The target was immunity protein 35 of a polymorphic toxin system, or possibly one domain of it. Its binding site combined a loop bearing tyrosine and glycine, a strand running into a largely hydrophobic loop, and a helix with several polar side chains.

Target sequence: MTTAPRTTDEALAIARTTFQPLCADGTPATLNVQEFDLGFLIYATFPPTEPPSYGGSHLVISKADGSTMYVPNFPPDSAISLYRRQVGQA

The starting design, a 92-residue minibinder: SNLPAELVAKLLAAKPTAQQLINMIEFMIDKLEDKGDPDYKGAIKALKKLLKDVKRAKKKGKDSQKDLEKIVKKMAKKISDKDAKIILKLYQ

Predicted structure:
């Protein structure tokens, strides 16, 4: 994706092309967006009937250039804080 | 039980570079130290050992995805269920 998103709807559209967490029955999980100053954090929520998953990530989409980065699926504020650390590294 | 296996999966899920893994481990250590809970000392020690091993691997240029997987799995073989649970709580 080469276009930086300006809205949560645009960020979701980008996310749906590359980030499709699935329930055990093959249906997609619900995607949520939390906007912050550097980007959009995209994270999945699953029905309470889903078993816990060992793996998984959140997705961050940069407001600067629309680039994507997978980050650990910490709670949103922690995931955002780690993202800042990741992009602040030389 | 599978707590150590879950921790391996969590640490490697985003397929991090060595530097990204270092940043994540440092972040987790900082979060646990900020809590000040003496029960976390074992988990913090395990993370500090993992951090040292990943930094050494990166410095020596032995930090392929397979190399990092081996390092993380080595830590998982030694970590207690209690300490793994403490680290995994950071994801909740």
């Amino acid at each position: 994706m080469t276009t930086a998103p300006r809205t949560t709807d645009e960020a979701l559209a980008i996310a749906r092309t590359t980030f499709q967490p699935l329930c055990a029955d093959g249906t997609p999980a619900t995607l949520n967006v939390q906007e912050f100053d550097l980007g959009f954090l995209i994270y999945a929520t699953f029905p309470p009937t889903e078993p816990p998953s060992y793996g998984g990530s959140h997705l961050v989409i940069s407001k600067a250039d629309g680039s994507t980065m997978y980050v650990p699926n910490f709670p949103p504020d922690s995931a955002i804080s780690l993202y800042r650390r990741q992009v602040g590294q030389a | 039980s599978n707590l150590p296996a879950e921790l391996v999966a969590k640490l490697l899920a985003a397929k991090p570079t060595a530097q990204q893994l270092i940043n994540m481990i440092e972040f987790m250590i900082d979060k646990l130290e900020d809590k000040g809970d003496p029960d976390y000392k074992g988990a913090i020690k395990a993370l500090k050992k993992l951090l040292k091993d990943v930094k050494r691997a990166k410095k020596k240029g032995k930090d392929s995805q397979k190399d990092l997987e081996k390092i993380v799995k080595k830590m998982a073989k030694k970590i207690s269920d209690k300490d793994a649970k403490i680290i995994l709580k950071l994801y909740q």

Nothing was measured in a lab, so structures and outcomes alike were computed predictions. Initially, the binder's first helix lay against target Y54, its second covered F74 and the target helix, and its fifth reached N73 and F74. All edited positions below belong to the binder, and each variant was compared with the working design, meaning the best one up to that point.

M to V at position 24 was predicted to be tolerated, with no real change in rank. From the second helix, methionine had touched target P72, F74 and L82. The shorter valine kept P72 and L82, while binder Q19 and N23 gained hydrogen bonds to target Q89, perhaps offsetting the loss of F74. The edit was not kept.

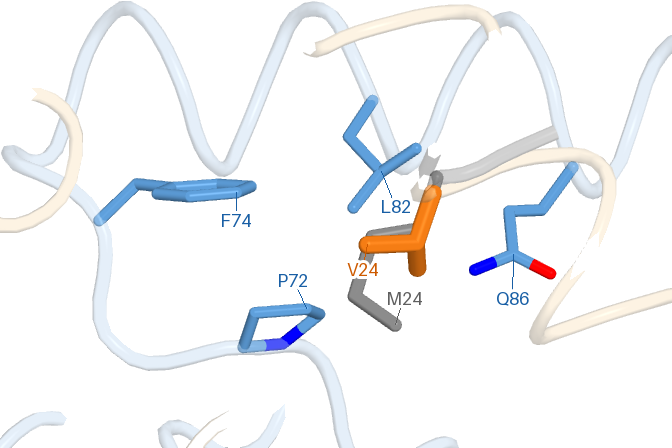
M to V at position 24 beside target P72, F74 and L82, with the old side chain gray, the new one orange and target residues blue. Dashes in these pictures mark polar contacts in a single prediction; only those that persist from model to model count as bonds in the text.

A to K at position 9 also left the ranking about level. The alanine, in the first helix, had rested on target Y54, whereas lysine found no lasting partner. Binder A14 picked up target V71, which may have compensated. Alanine stayed.

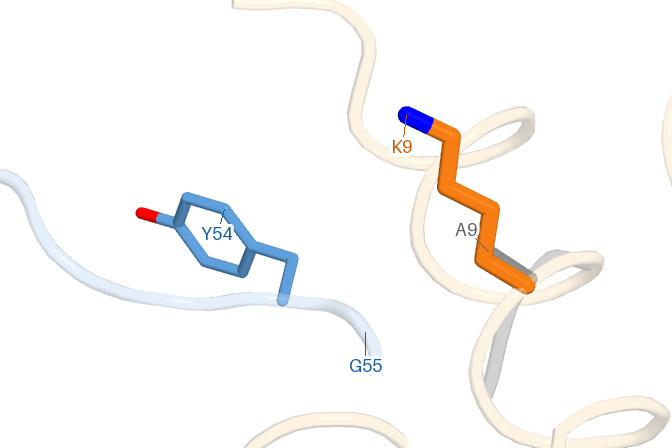
A to K at position 9, near target Y54 and G55.

L to Y at position 90 ranked far lower. This fifth-helix leucine had only grazed target F74 and P75, and with tyrosine the binder could not be placed reliably. A bulky ring may have disturbed the binder's own packing or the interface edge, but no dependable contacts were available to tell.

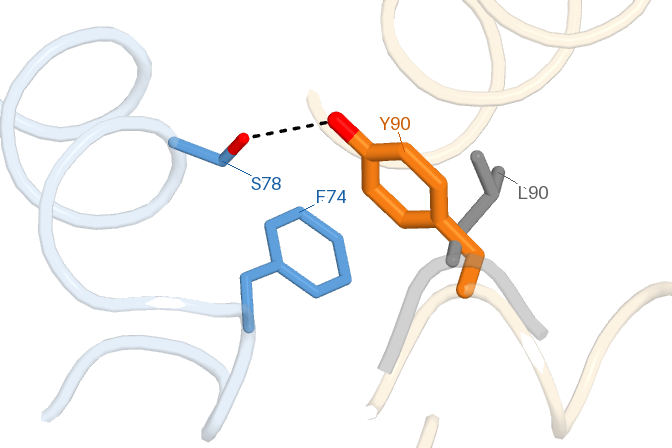
L to Y at position 90, with target F74 and S78.

Combining A to F at position 13, D to S at position 30 and Y to R at position 91 was predicted to be severely damaging. Binder A13 had skimmed target G56, D30 had formed a salt bridge with target R85, and Y91 had leaned on target N73 and F74. The variant gave no trustworthy binding arrangement, and no single edit could be blamed.

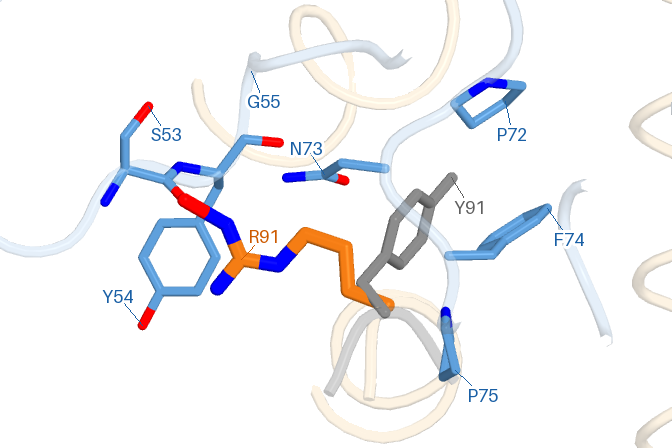
Y to R at position 91, with target Y54, N73 and F74 among the residues shown.

A to N at position 13 ranked lower. In the loop after the first helix, asparagine turned a faint touch on target G56 into closer packing and a hydrogen bond to its backbone. However, binder A9 lost target Y54, suggesting that the new bond came at the expense of the neighboring helix's fit.

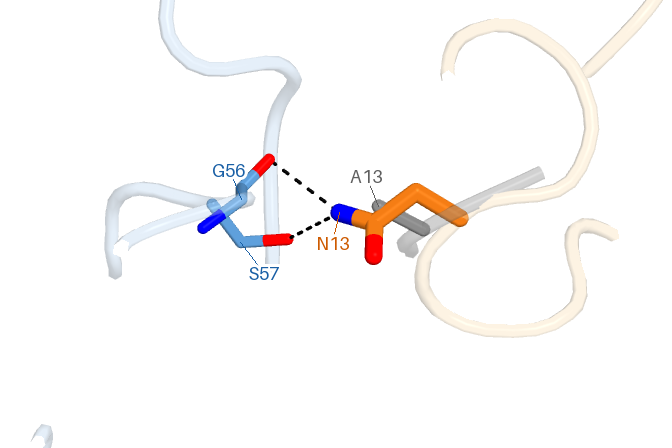
A to N at position 13, beside target G56 and S57.

Q to Y at position 20 was predicted to be damaging. The second-helix glutamine had sat against target Q86 and hydrogen bonded to it through the binder backbone. Tyrosine still touched Q86 but bonded instead to the backbone of target Y70, lying against that residue too. Binder A14, N23 and M24 lost target Y70, R85 and F74 respectively, so the ring may have displaced its neighbors.

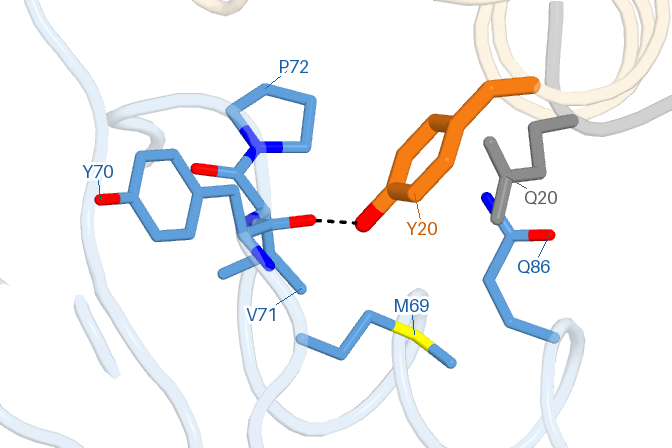
Q to Y at position 20, with target Y70, P72 and Q86.

M to Q at position 24 ranked higher and entered the working design. Glutamine met the same target residues as methionine, P72, F74 and L82, and binder A14 gained target V71. A side chain of similar reach with a polar tip might suit a partly exposed spot, though such similar contacts did not clearly explain the gain.

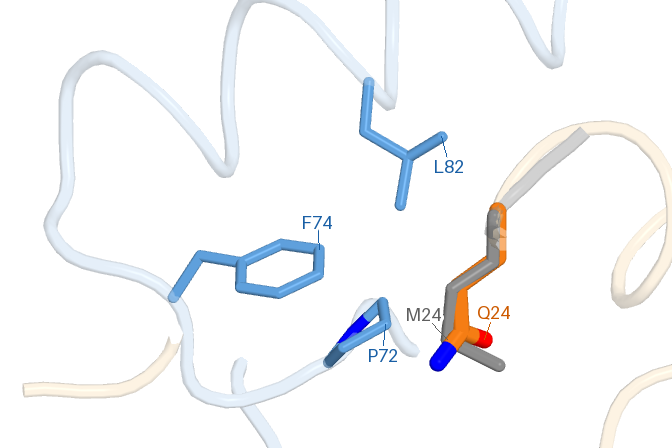
M to Q at position 24, among target P72, F74 and L82.

A to G at position 13 was predicted to be advantageous and was carried forward. Alanine had by then been resting on target G55 and G56, whereas glycine only brushed G56 and S57. Next door, binder A14 gained target P72. Glycine's backbone freedom plausibly let the loop settle more comfortably.

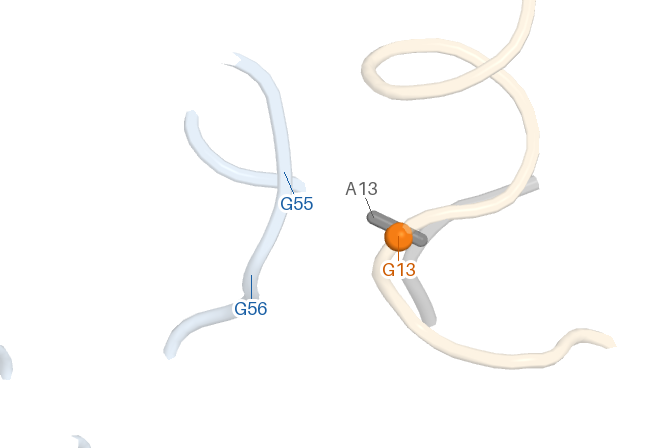
A to G at position 13, next to target G55 and G56.

A variant with K to F at position 10, G to N at position 13 and Q to I at position 20 ranked far lower. Phenylalanine spread over target Y54, G55 and N73 but lacked lysine's hydrogen bond to the Y54 backbone. Asparagine pressed on target G55 and G56, while isoleucine hardly reached Q86. Binder positions 20 and 23 both lost their hydrogen bonds to Q86, and the added packing apparently could not make up the losses.

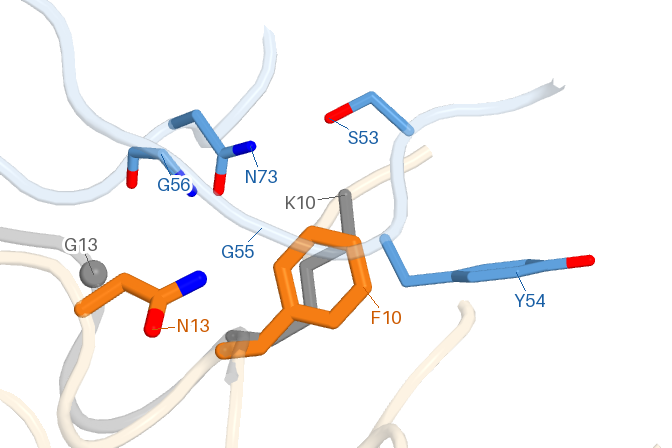
K to F at position 10 and G to N at position 13, with target Y54, G55, G56 and N73.

Together, N to K at position 2, E to I at position 6 and Y to F at position 91 were predicted to be tolerated, leaving the working design unchanged. Position 2 gave up a marginal touch on target Y54, isoleucine sat on Y54 as glutamate had, and phenylalanine preserved the contact with target F74. The hydroxyl of binder Y91 therefore looked dispensable in this combination.

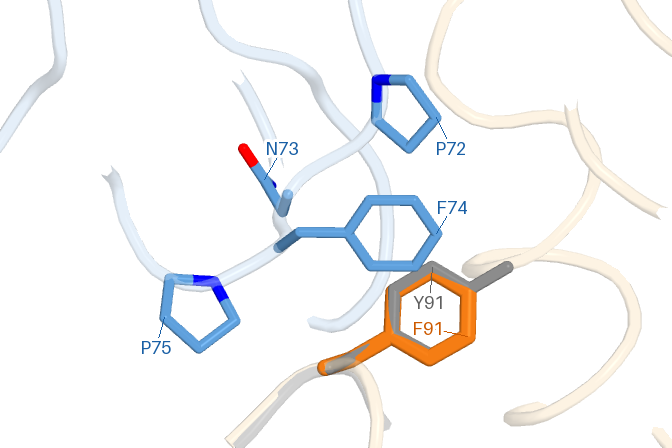
Y to F at position 91, alongside target P72 through P75.

With A to G at position 14, the design ranked lower. This loop alanine had nestled against target Y70, V71 and P72, while glycine made only glancing contact with G56, S57 and Y70. Binder Q20 also lost target Q86, and N23 lost target R85. The methyl group probably helped seat both the loop and the following helix.

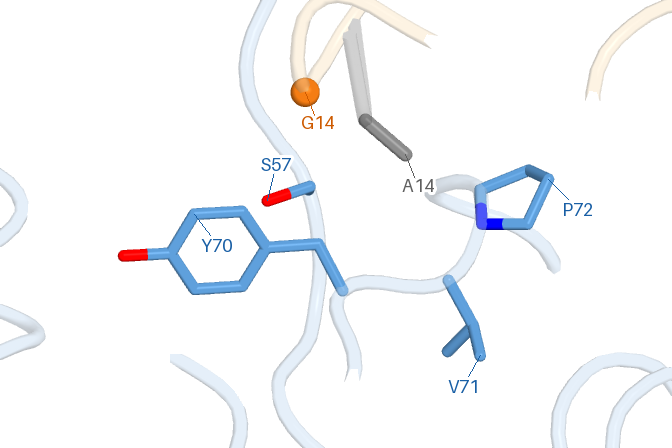
A to G at position 14, with target S57, Y70, V71 and P72.

K to Q at position 10 made little difference to the ranking and was not adopted. Lysine had lain along target Y54 and bonded to its backbone, whereas glutamine merely grazed G55 and N73. A new hydrogen bond from binder Q19 to target Q89, and contact between binder Y91 and target N73, may have balanced this.

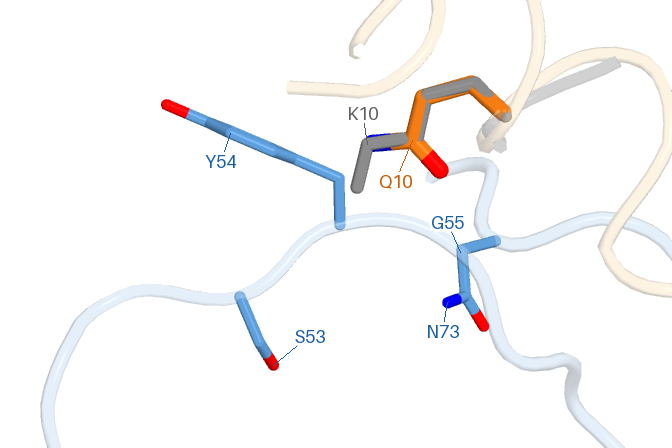
K to Q at position 10, near target Y54, G55 and N73.

The combination of G to S at position 13, Q to T at position 20 and L to M at position 90 was predicted to be damaging. Serine added a hydrogen bond to the target G56 backbone, threonine retained the interactions with target Q86, and methionine stayed as peripheral as leucine. The binder's C-terminal end gained contacts, while its Q24 lost target F74. These shifts offered no clear explanation.

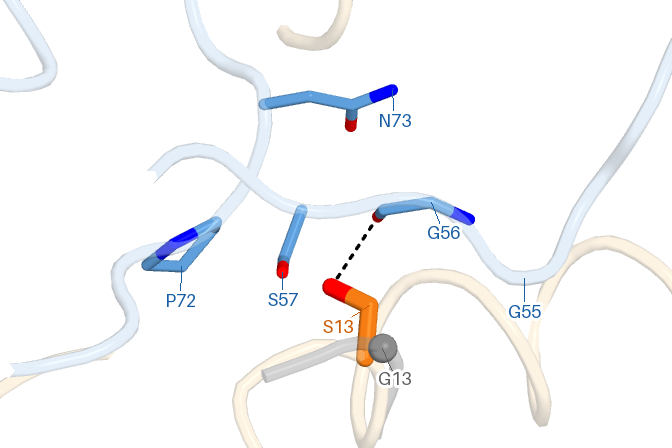
G to S at position 13, with target G55, G56 and S57.

G to I at position 13 was predicted to be tolerated, without a gain, so glycine remained. Isoleucine lay against target G56 and S57, which glycine had scarcely reached, and binder L90 and Y91 gained target F74 and N73 respectively. That so large a residue fitted argued against a simple size limit here.

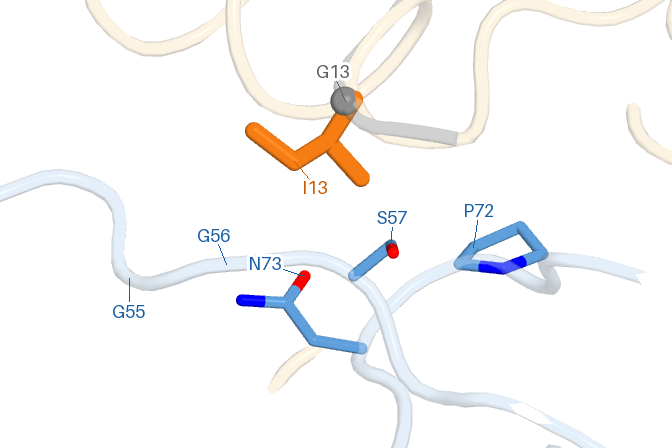
G to I at position 13, shown with target G56, S57 and N73.

Changing G to A at position 13, A to L at position 14 and N to S at position 23 sent the design far lower in rank. Alanine made little contact, and leucine added target S57 to the Y70, V71 and P72 patch. Serine lost asparagine's packing on target R85 and bonded to Q89 instead of Q86, while binder Q24 lost target L82. Crowding in the loop and shorter reach from the helix were both possible causes.

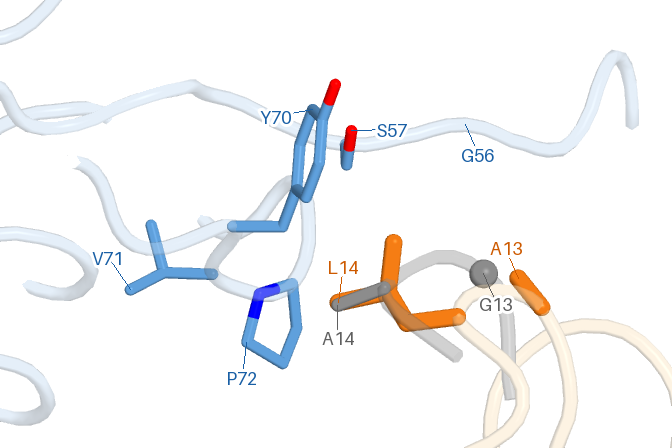
A to L at position 14 and G to A at position 13, with target G56, S57 and Y70 through P72.

Q to T at position 20, F to E at position 27 and M to I at position 28 were jointly predicted to be very damaging. Binder F27 had spanned target F74, S78, S81, L82 and R85. Glutamate hydrogen bonded to S81 and paired with R85, but no longer covered F74 or S78. Isoleucine kept target F74, and binder positions 20 and 23 lost their bonds to target Q86. Losing the aromatic ring was a likely contributor, though no variant isolated it.

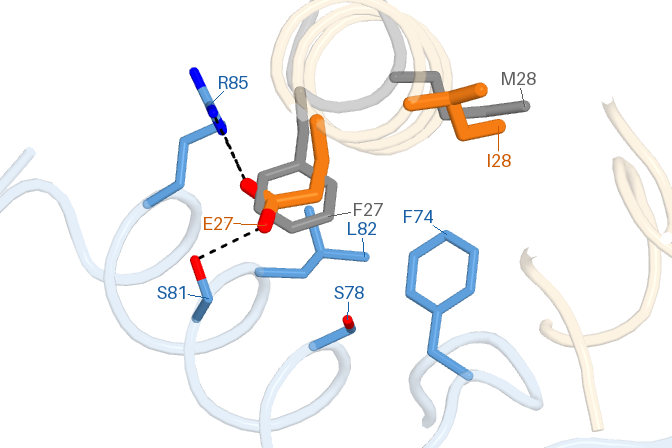
F to E at position 27 and M to I at position 28, facing target F74, S78, S81, L82 and R85.

A variant with E to I at position 6, K to Q at position 10 and I to A at position 79 ranked higher and became the working design. Isoleucine replaced a charged side chain against the target Y54 ring. Glutamine also touched Y54, with its hydrogen bond going to the backbone of target G55 rather than Y54. Loop position 79 had no stable target contact before or after. The first two edits had each appeared in a neutral variant, so the gain could be credited only to the set.

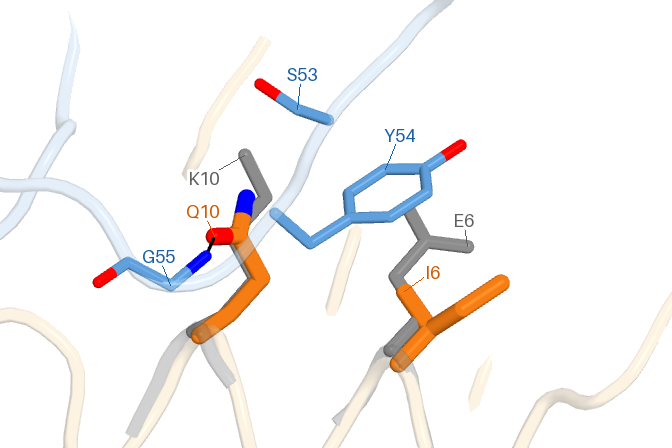
K to Q at position 10 and E to I at position 6, beside target S53, Y54 and G55.

G to A at position 13 ranked far lower. Alanine pressed more closely on target G55 and G56, and binder Q10 gained hydrogen bonds to target N73 and the G56 backbone. However, binder A9 and Q10 both lost their packing on target Y54, and A14 lost target P72. The added methyl seemed to shift this stretch away from its better seating.

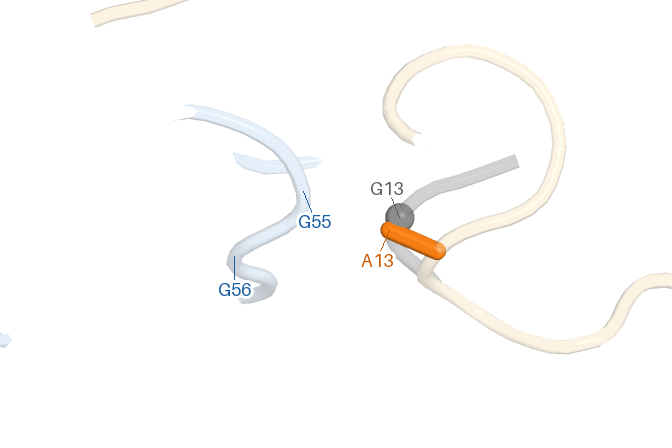
G to A at position 13, with target G55 and G56.

The best design overall carried I6, Q10, G13, Q24 and A79 as its changes. It ranked far higher than the start, and its interface was predicted with confidence.

Final sequence: SNLPAILVAQLLGAKPTAQQLINQIEFMIDKLEDKGDPDYKGAIKALKKLLKDVKRAKKKGKDSQKDLEKIVKKMAKKASDKDAKIILKLYQ

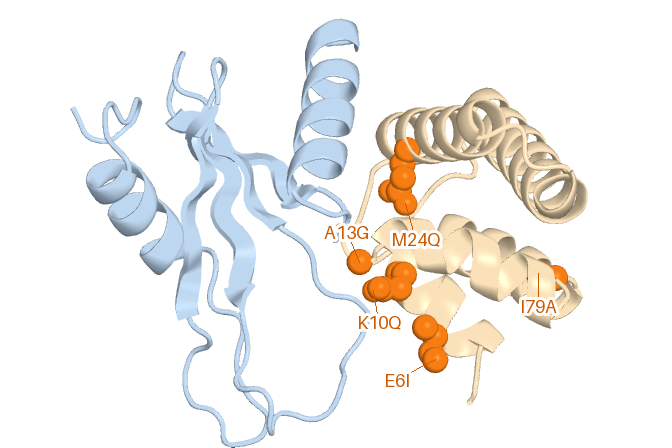
The whole final complex, with the target pale blue, the binder pale orange and side chains that differ from the start as orange spheres.

For this target, the predictions favored surrounding Y54 with nonpolar binder residues, I6 and A9, plus Q10 to hydrogen bond with the adjacent target backbone. In the binder loop they favored alanine at 14, against target Y70 through P72, and glycine at 13, where isoleucine was also tolerated.

The second helix carried much of the modelled interface. Its aromatic F27 and hydrophobic M28 covered target F74, and glutamine was preferred at 24, against target P72 and L82. The amides Q19, Q20 and N23 engaged target Q86 or Q89, with Q20 bonding through its backbone, while acidic D30 paired with target R85. From the fifth helix, leucine at 90 and an aromatic residue at 91 completed the packing around F74.

The predictions argued against alanine or asparagine at 13, glycine at 14, and tyrosine at 20 or 90. Less certainly, since those edits came in groups, they disfavored charges at 27 or 91. More broadly, they favored preserving the fit across the whole site over adding a local hydrogen bond that cost neighboring residues their contacts.